# Antibody substitutions against a Rhodobacterales OmpA-like domain-containing protein

Target, an OmpA-like domain-containing protein from Rhodobacterales: MPTVTFVFFDDGSAELTASAEDVLKDASRYVRGYENVSIVLAAHMTKAEDLAGNKIDAARFDAVHAKLVELGVDEEKITGGPVGPIEILDTESDNGAADRRVDVGFIVTAP

Starting antibody Fv, numbered sequentially along each chain: VH: QVQLVQSGAEVKKPGSSVKVSCKASGGSFRRQTISWVRQAPGQGLEWMGGIIIMFDVANYAQKFQGRVTITADESTSTAYMELSSLRSEDTAVYYCARLLFLLFDYFLDVWGKGTTVTVSS VL: QSVLTQPPSVSAAPGQKVTISCSGSSSNIGVGGVSWYQQLPGTAPKLLIYDNNKRPSGIPDRFSGSKSGTSATLGITGLQTGDEADYYCGTWDEFLFIGVVFGGGTKLTVL

Modelled complex:
């Protein structure tokens, strides 16, 4: 079972697409199936979205978090938050669609 | 630019513990993800674990689960790796490095200079 | 054993070209980006290549990378004596959240 999956967003949007909802349904089934599995959400945005100033990474985190709770994931199993744009690769201007995402990471502790 | 400065060399007895520090500068510490990688003499690189600092979430390679603890202190901009129950085969250089996670691509772009830990009787 | 397989050594004359292979699996190289690290004698590793074929600022274009299926290749042209080093491939593994798996390393000798 992979330990990370991804949900993607349209430019400047935190609205969950149908494909994003399908990813989160699968994530919910996995986490709810195992006591020793929890979720870390890392919500990203592009450099252009950051300059627009609307904190879209935080909105993306909130949308994914709320959907997982709606799908039955216990809130104490979910952590994470917005991480901002990829500021470390300042030689690249913008990664576009690849940075319009939330990483859904699974932490698996020993049984 | 982020720079990572590690603590000095350590000589330890078997059965003891070592705690190596990694002080970051030149960027927002809480936004970093720090990995620890070791290299035994004449051997290759071995990922031990890492920490997403802003979330205080650590993960470890299975080989080190139960013996390694990775922490971070935001007030001093310092990450720590503690390895317990040391054995002679834990003699190695221990590196901290910054992890970047692009889509489907994890890599270590900034490395500390390493901390030599020698475990001998 | 190393998760990724590299030849233990390669050699070539100054000015020549050399390639270093890295063999993995569908759970790592097959789905993720490959990075390459140069370790000069007595020093820390240094990132040469990320995301299969991208160079960080300051890495000359005589270093190149490629990926095909579950294998990756580092190419070095115009070999210099200062290129004598150990070279490691690395990649993420879908089963190791925030982790990097490494090859066993390849010692390059310039004769």
């Amino acid at each position: 079972m992979p330990t990370v999956t991804f949900v993607f967003f349209d430019d400047g949007s935190a609205e969950l697409t149908a494909s994003a909802e399908d990813v989160l349904k699968d994530a919910s089934r996995y986490v709810r199936g195992y006591e020793n599995v929890s979720i870390v959400l890392a919500a990203h945005m592009t450099k252009a979205e950051d300059l627009a100033g609307n904190k879209i990474d935080a909105a993306r985190f909130d949308a994914v978090h709320a959907k997982l709770v709606e799908l039955g994931v216990d809130e104490e199993k979910i952590t994470g938050g917005p991480v901002g744009p990829i500021e470390i690769l300042d030689t690249e201007s913008d990664n576009g669609a690849a940075d319009r995402r939330v990483d859904v990471g699974f932490i698996v502790t020993a049984p | 630019q982020v720079q990572l400065v590690q603590s000095g060399a350590e000589v330890k007895k078997p059965g003891s513990s070592v705690k190596v520090s990694c002080k970051a500068s030149g960027g927002s510490f809480r936004r970093q993800t720090i990995s620890w990688v070791r290299q035994a003499p004449g051997q290759g690189l071995e990922w031990m674990g890492g920490i997403i600092i802003m979330f205080d979430v650590a993960n470890y390679a299975q080989k080190f689960q139960g013996r390694v603890t990775i922490t971070a202190d935001e007030s001093t901009s310092t990450a720590y790796m503690e390895l317990s129950s040391l054995r002679s085969e834990d003699t190695a250089v221990y590196y901290c490095a910054r992890l970047l996670f692009l889509l489907f691509d994890y890599f270590l772009d900034v490395w500390g200079k390493g901390t030599t830990v020698t475990v001998s009787s | 054993q190393s998760v990724l397989t590299q030849p233990p050594s390669v050699s070539a004359a100054p000015g020549q070209k050399v390639t270093i292979s890295c063999s993995g699996s569908s759970s790592n190289i097959g789905v993720g980006g490959v990075s390459w690290y140069q370790q000069l004698p007595g020093t820390a590793p240094k990132l040469l290549i990320y995301d299969n074929n991208k160079r960080p600022s300051g890495i000359p274009d005589r270093f190149s990378g490629s990926k095909s299926g579950t294998s990756a290749t580092l190419g070095i042209t115009g070999l210099q004596t200062g290129d004598e080093a150990d070279y490691y491939c690395g990649t993420w593994d879908e089963f190791l959240f925030i982790g990097v798996v490494f090859g066993g390393g390849t010692k390059l000798t310039v004769l």

All structures and binding changes here were predicted computationally, not measured in the lab.

## Round 1

With heavy I52L and M54K in CDR-H2, estimated affinity was close to that of the starting design. Heavy position 52 only grazed target V40 with either side chain. Heavy K54 traded methionine's packing on target V83 for a hydrogen bond to the target P82 backbone. Heavy F55 lost target V40 and A42, while heavy F101 picked up A42. The starting design stayed.

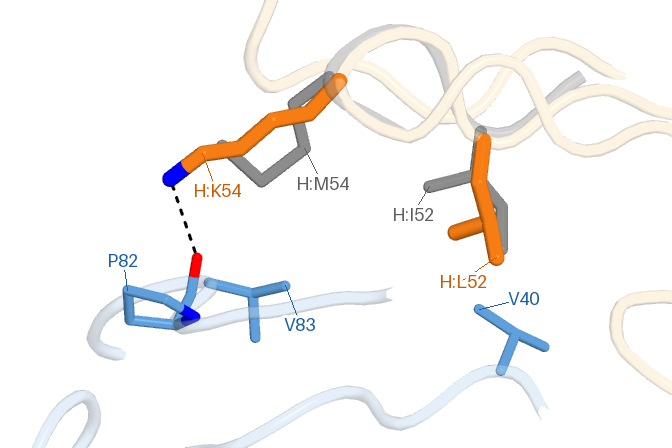
Heavy M54K and I52L with target V40, P82 and V83, showing old side chains in gray, new ones in orange and target residues in blue. Dashes in these pictures mark polar contacts in a single prediction; a bond that most other predictions lack is treated as absent in the text.

## Round 2

In the heavy L103W variant, predicted binding was weaker than in the starting design, so it was dropped. This CDR-H3 leucine had nestled against target F6, F8, A98 and R101. Tryptophan kept only the two phenylalanines, which suggests its broad, rigid ring fitted the site less well.

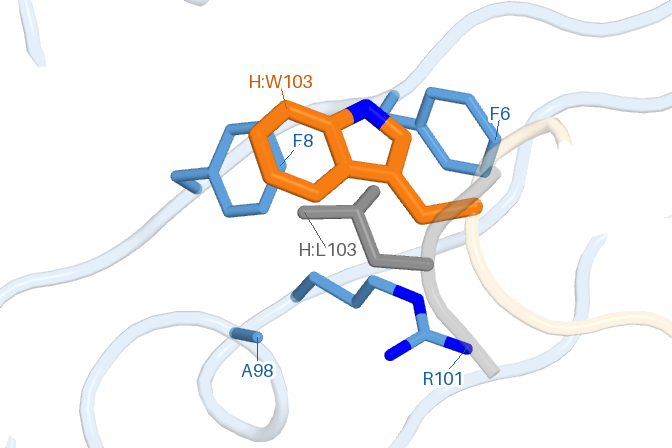
Heavy L103W with target F6, F8, A98 and R101.

## Round 3

Heavy M54K with F104R was predicted to bind better, and became the best design so far. Heavy K54 again swapped packing on target V83 for a hydrogen bond to the P82 backbone. In CDR-H3, heavy R104 lay against target F6 as phenylalanine had. Arginine can stack on an aromatic ring, and its charge may suit this acidic target, but neither substitution was tested alone.

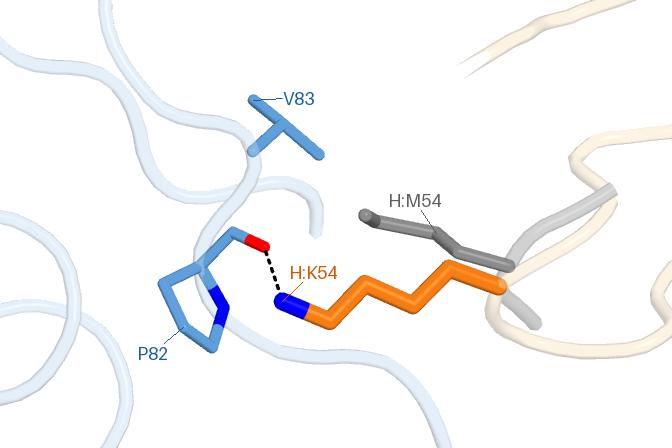
Heavy M54K with target P82 and V83.

## Round 4

Following heavy R31P, the binder was expected to hold the target more tightly than the best design so far, and the substitution was kept. The CDR-H1 arginine had only brushed target V83 and G84, and proline made no lasting contact. Contacts therefore did not explain the gain, though proline may have steadied the loop.

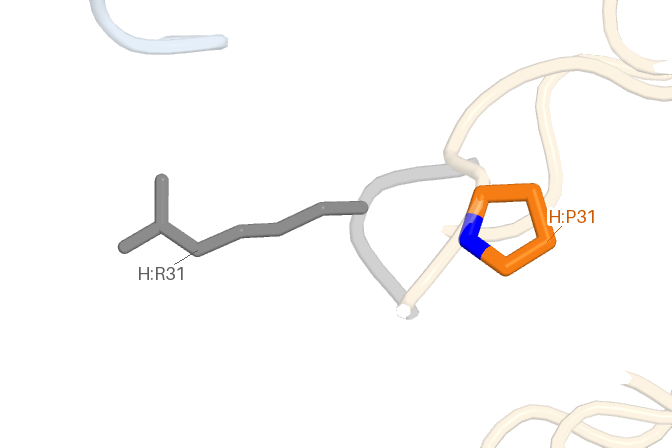
Heavy R31P, with the old binder laid onto the new pose and no target residue close enough to draw.

## Round 5

With heavy F55V, D105K and F107P, the model suggested more avid binding, and all three were carried forward. Heavy F55 had covered target V40, A42, G80, G81 and V83, whereas valine touched just the glycines. In CDR-H3, position 105 stayed clear of the target, and P107 gave up phenylalanine's contact with target I88. Heavy K54 also lost its hydrogen bond, and heavy V57 left target I107.

The interface lost contacts, so any explanation is tentative. Replacing an acid with a base may have helped against a negatively charged target, or proline may have shaped the loop.

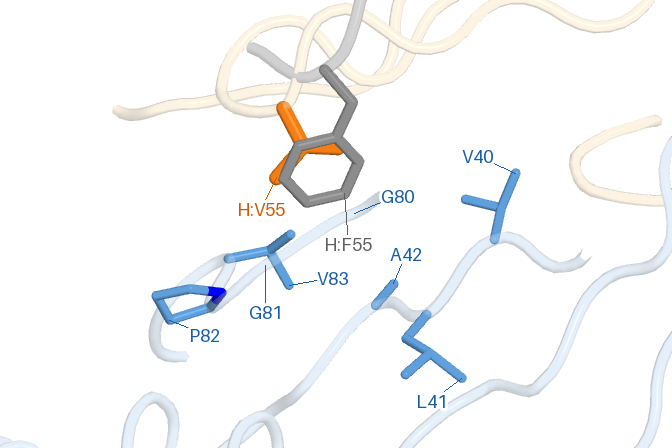
Heavy F55V with target V40, A42, G80, G81 and V83.

## Round 6

After heavy P31R, K54I and L103P, the binder showed a large predicted loss in affinity against the best design so far, and was discarded. Heavy R31 reached target V83, and I54 rested on V83 as lysine had. Heavy P103 lost all of leucine's contacts with target F6, F8, A98 and R101, and heavy N59 left target I107. Vacating the leucine site was a likely cause, although this round also undid the favorable heavy R31P.

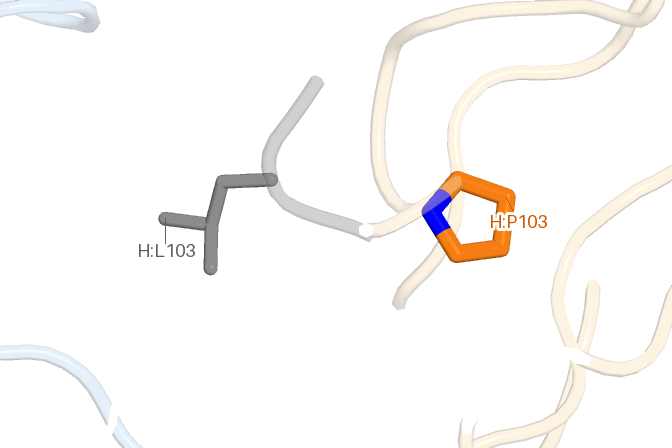
Heavy L103P, with the old binder laid onto the new pose and no target residue near enough to show.

## Round 7

The light K54E variant's estimated affinity was close to that of the best design so far, which stayed in place. Neither side chain at this CDR-L2 position made sustained contact with the target, probably why reversing the charge mattered so little.

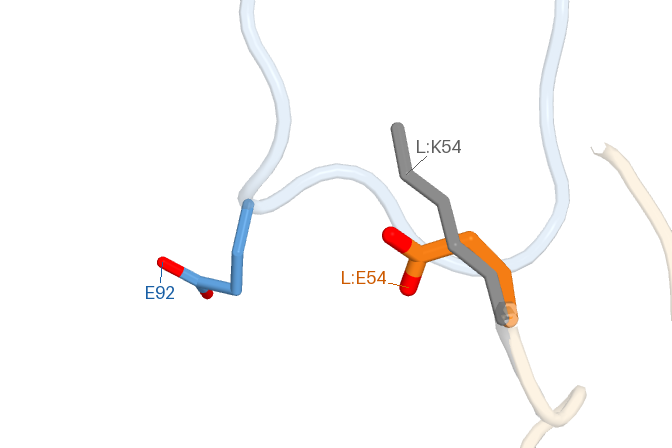
Light K54E with target E92.

## Round 8

With heavy R30K and light Y50P, modelled binding was about as strong as in the best design so far, and neither was kept. In CDR-H1, lysine lost the salt bridge heavy R30 had made with target E87. In the light framework, proline retained tyrosine's contact with target L89. Light K54 and P56 gained target T91, and heavy F101 gained target D103. Either these additions compensated, or the salt bridge contributed little.

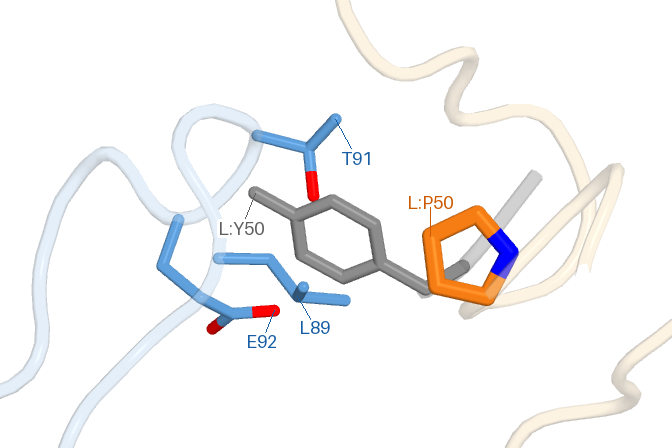
Light Y50P with target L89, T91 and E92.

## Round 9

Heavy K54M, V55F and Y106Q together gave worse predicted binding than the best design so far, and were dropped. Heavy M54 stayed on target V83, and F55 regained target V40, A42 and V83. In CDR-H3, Q106 lost tyrosine's faint touch on target D103. Light S57 gained a backbone hydrogen bond with target L89, while heavy N59 left target I107. Restoring the broad hydrophobic CDR-H2 patch was not enough, and the lost positive charge may have counted against it.

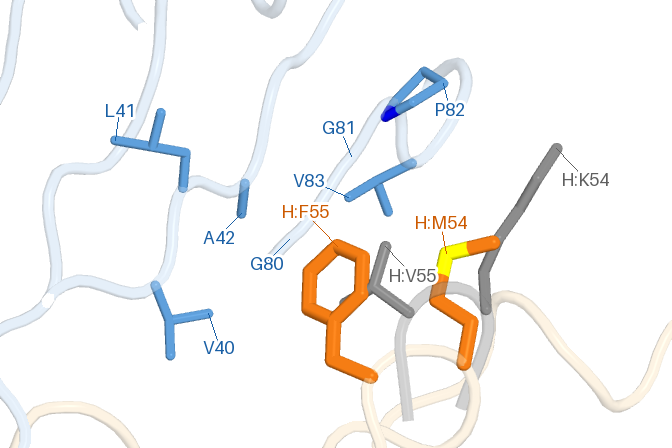
Heavy V55F and K54M with target V40, A42, G80, G81 and V83.

## Round 10

Following heavy I52P and L102I, the binder was expected to bind less tightly, so the best design so far stood. Heavy P52 lost a marginal contact with target V83. In CDR-H3, I102 gave up leucine's packing on target I86 and only skimmed target E92 and N95. Target I107 lost heavy N59 and light F97 but gained heavy V57, and heavy V55 left target G81. Proline may have distorted CDR-H2, though the two effects could not be separated.

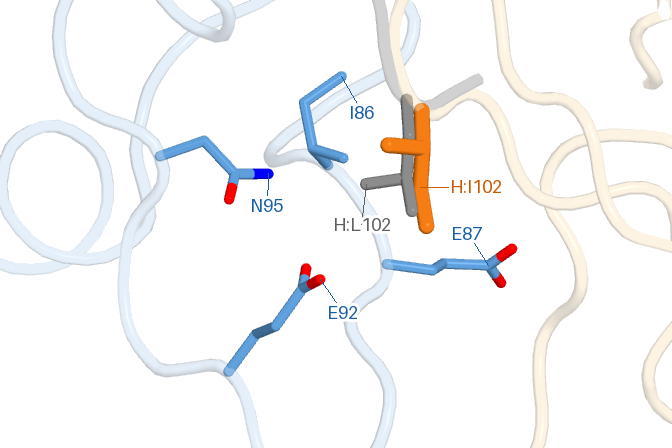
Heavy L102I with target I86, E87, E92 and N95.

## Round 11

With heavy R98Y and light F95L, predicted binding was far less avid than in the best design so far, and both were discarded. Heavy R98, at the base of CDR-H3, had sat just within reach of target E87; tyrosine made no stable contact. In CDR-L3, light F95 had covered target M1 and P2 and hydrogen-bonded to T3 through its backbone, whereas leucine merely brushed T3. Heavy R104 also left target F6, and heavy N59 left target I107. Losing either the charge or the aromatic ring could have been costly.

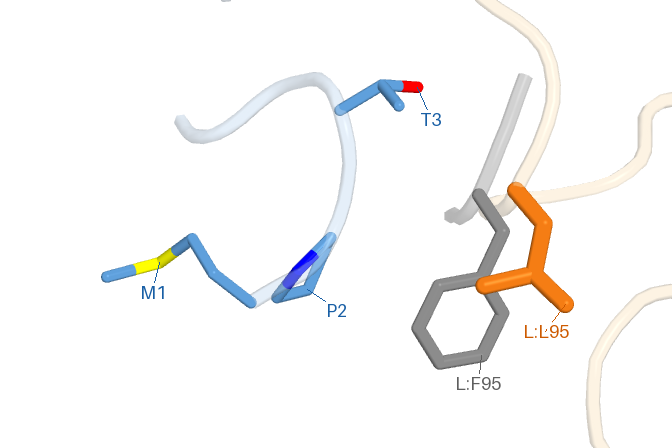
Light F95L with target M1, P2 and T3.

## Round 12

After heavy R98K, heavy L102I and light R55L, computed affinity was on a par with the best design so far, which was retained. Heavy K98 formed a salt bridge with target E87, but heavy D109 also came near that like charge. Heavy I102 traded packing on target I86 for glancing contacts along I86 to L89. Light position 55, in CDR-L2, remained off the target, and light Y50 gained a hydrogen bond to target D90. Heavy L102I was evidently tolerable in this company, hinting that heavy I52P contributed to the loss in round 10.

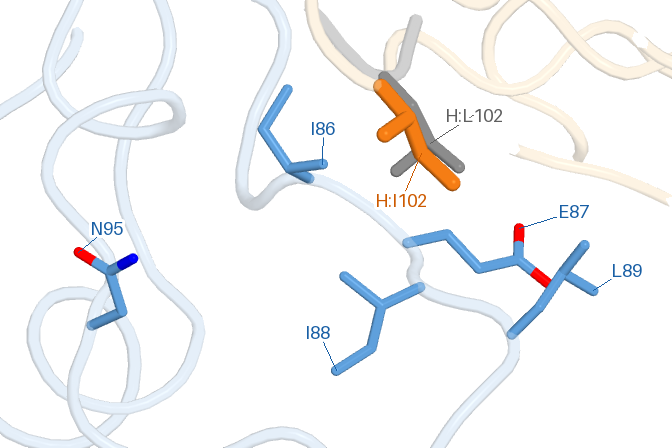
Heavy L102I with target I86, E87, I88, L89 and N95.

## Round 13

With heavy R98N, light R55Y and light S57F, estimated affinity fell far below the best design so far, and the variant was dropped. Heavy N98 still grazed target E87, light Y55 made no contact, and light F57 lost serine's contact with target D90. The pose shifted: heavy F101 lost its backbone hydrogen bond to target R101, heavy Y106 replaced L102 on target I86, and heavy N59 left target I107. Both variants with a neutral heavy residue 98 fared poorly while the lysine variant held level, suggesting that charge mattered, though each carried other substitutions.

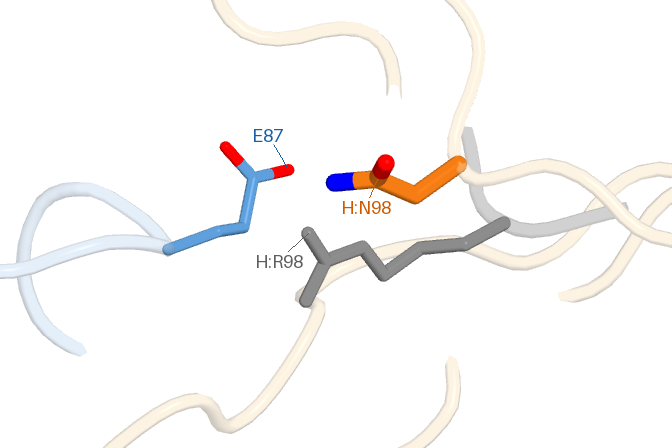
Heavy R98N with target E87.

## Round 14

In the heavy K54M and R104F variant, predicted binding was far weaker than in the best design so far, so this reversal of round 3 was not kept. Heavy M54 spread from target V83 onto G80 and G81, and F104 still lay against target F6. The pose shifted, with heavy V55 moving from the glycines to target V40, and heavy V57 from V40 to target I107. Hydrophobic contact remained, so the loss plausibly reflected the two missing positive charges.

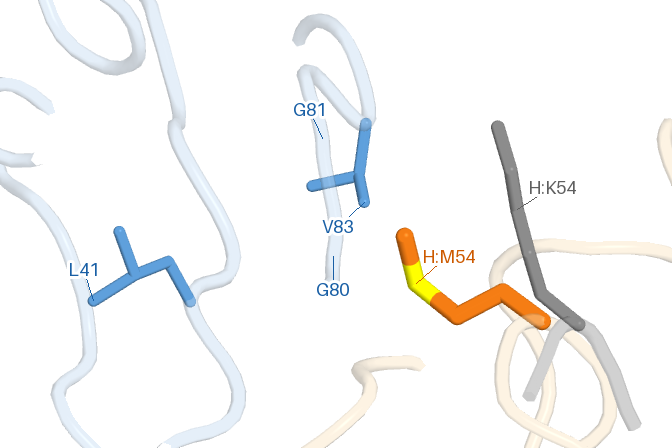
Heavy K54M with target L41, G80, G81 and V83, the old binder laid onto the new pose.

## What this target wants from a binder

The best design overall came from round 5 and carried heavy R31P, M54K, F55V, F104R, D105K and F107P. It was predicted to bind far better than the start, with a confidently modelled interface.

Final design: VH: QVQLVQSGAEVKKPGSSVKVSCKASGGSFRPQTISWVRQAPGQGLEWMGGIIIKVDVANYAQKFQGRVTITADESTSTAYMELSSLRSEDTAVYYCARLLFLLRKYPLDVWGKGTTVTVSS VL: QSVLTQPPSVSAAPGQKVTISCSGSSSNIGVGGVSWYQQLPGTAPKLLIYDNNKRPSGIPDRFSGSKSGTSATLGITGLQTGDEADYYCGTWDEFLFIGVVFGGGTKLTVL

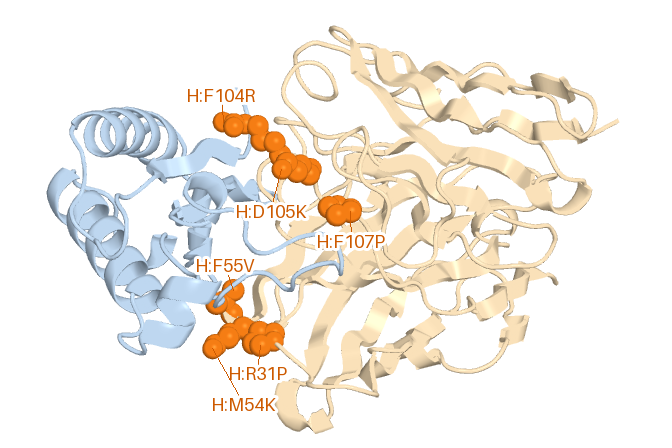
The final complex, with the target in pale blue, the binder in pale orange and side chains that differ from the start as orange spheres.

The predictions favored keeping the hydrophobic contacts of both CDR3 loops. Heavy L103 fitted against target F6, F8, A98 and R101, while heavy F101 and L102 met target I86. Light W92, F95 and F97 spanned target M1 to V4, F6, V40 and I107, with backbone hydrogen bonds from light 94 to 97 holding target T3.

Around these contacts, the predictions favored positive charge at heavy 54 and 104 as a pair, a basic residue at heavy 98 near target E87, and proline at heavy 31. Heavy V55, K105 and P107 were supported only as a group.

They disfavored tryptophan at heavy 103 and returning heavy 54 and 104 to hydrophobic residues. Heavy P103, heavy P52, a neutral heavy 98 and light L95 also appeared only in weaker designs, always alongside other substitutions.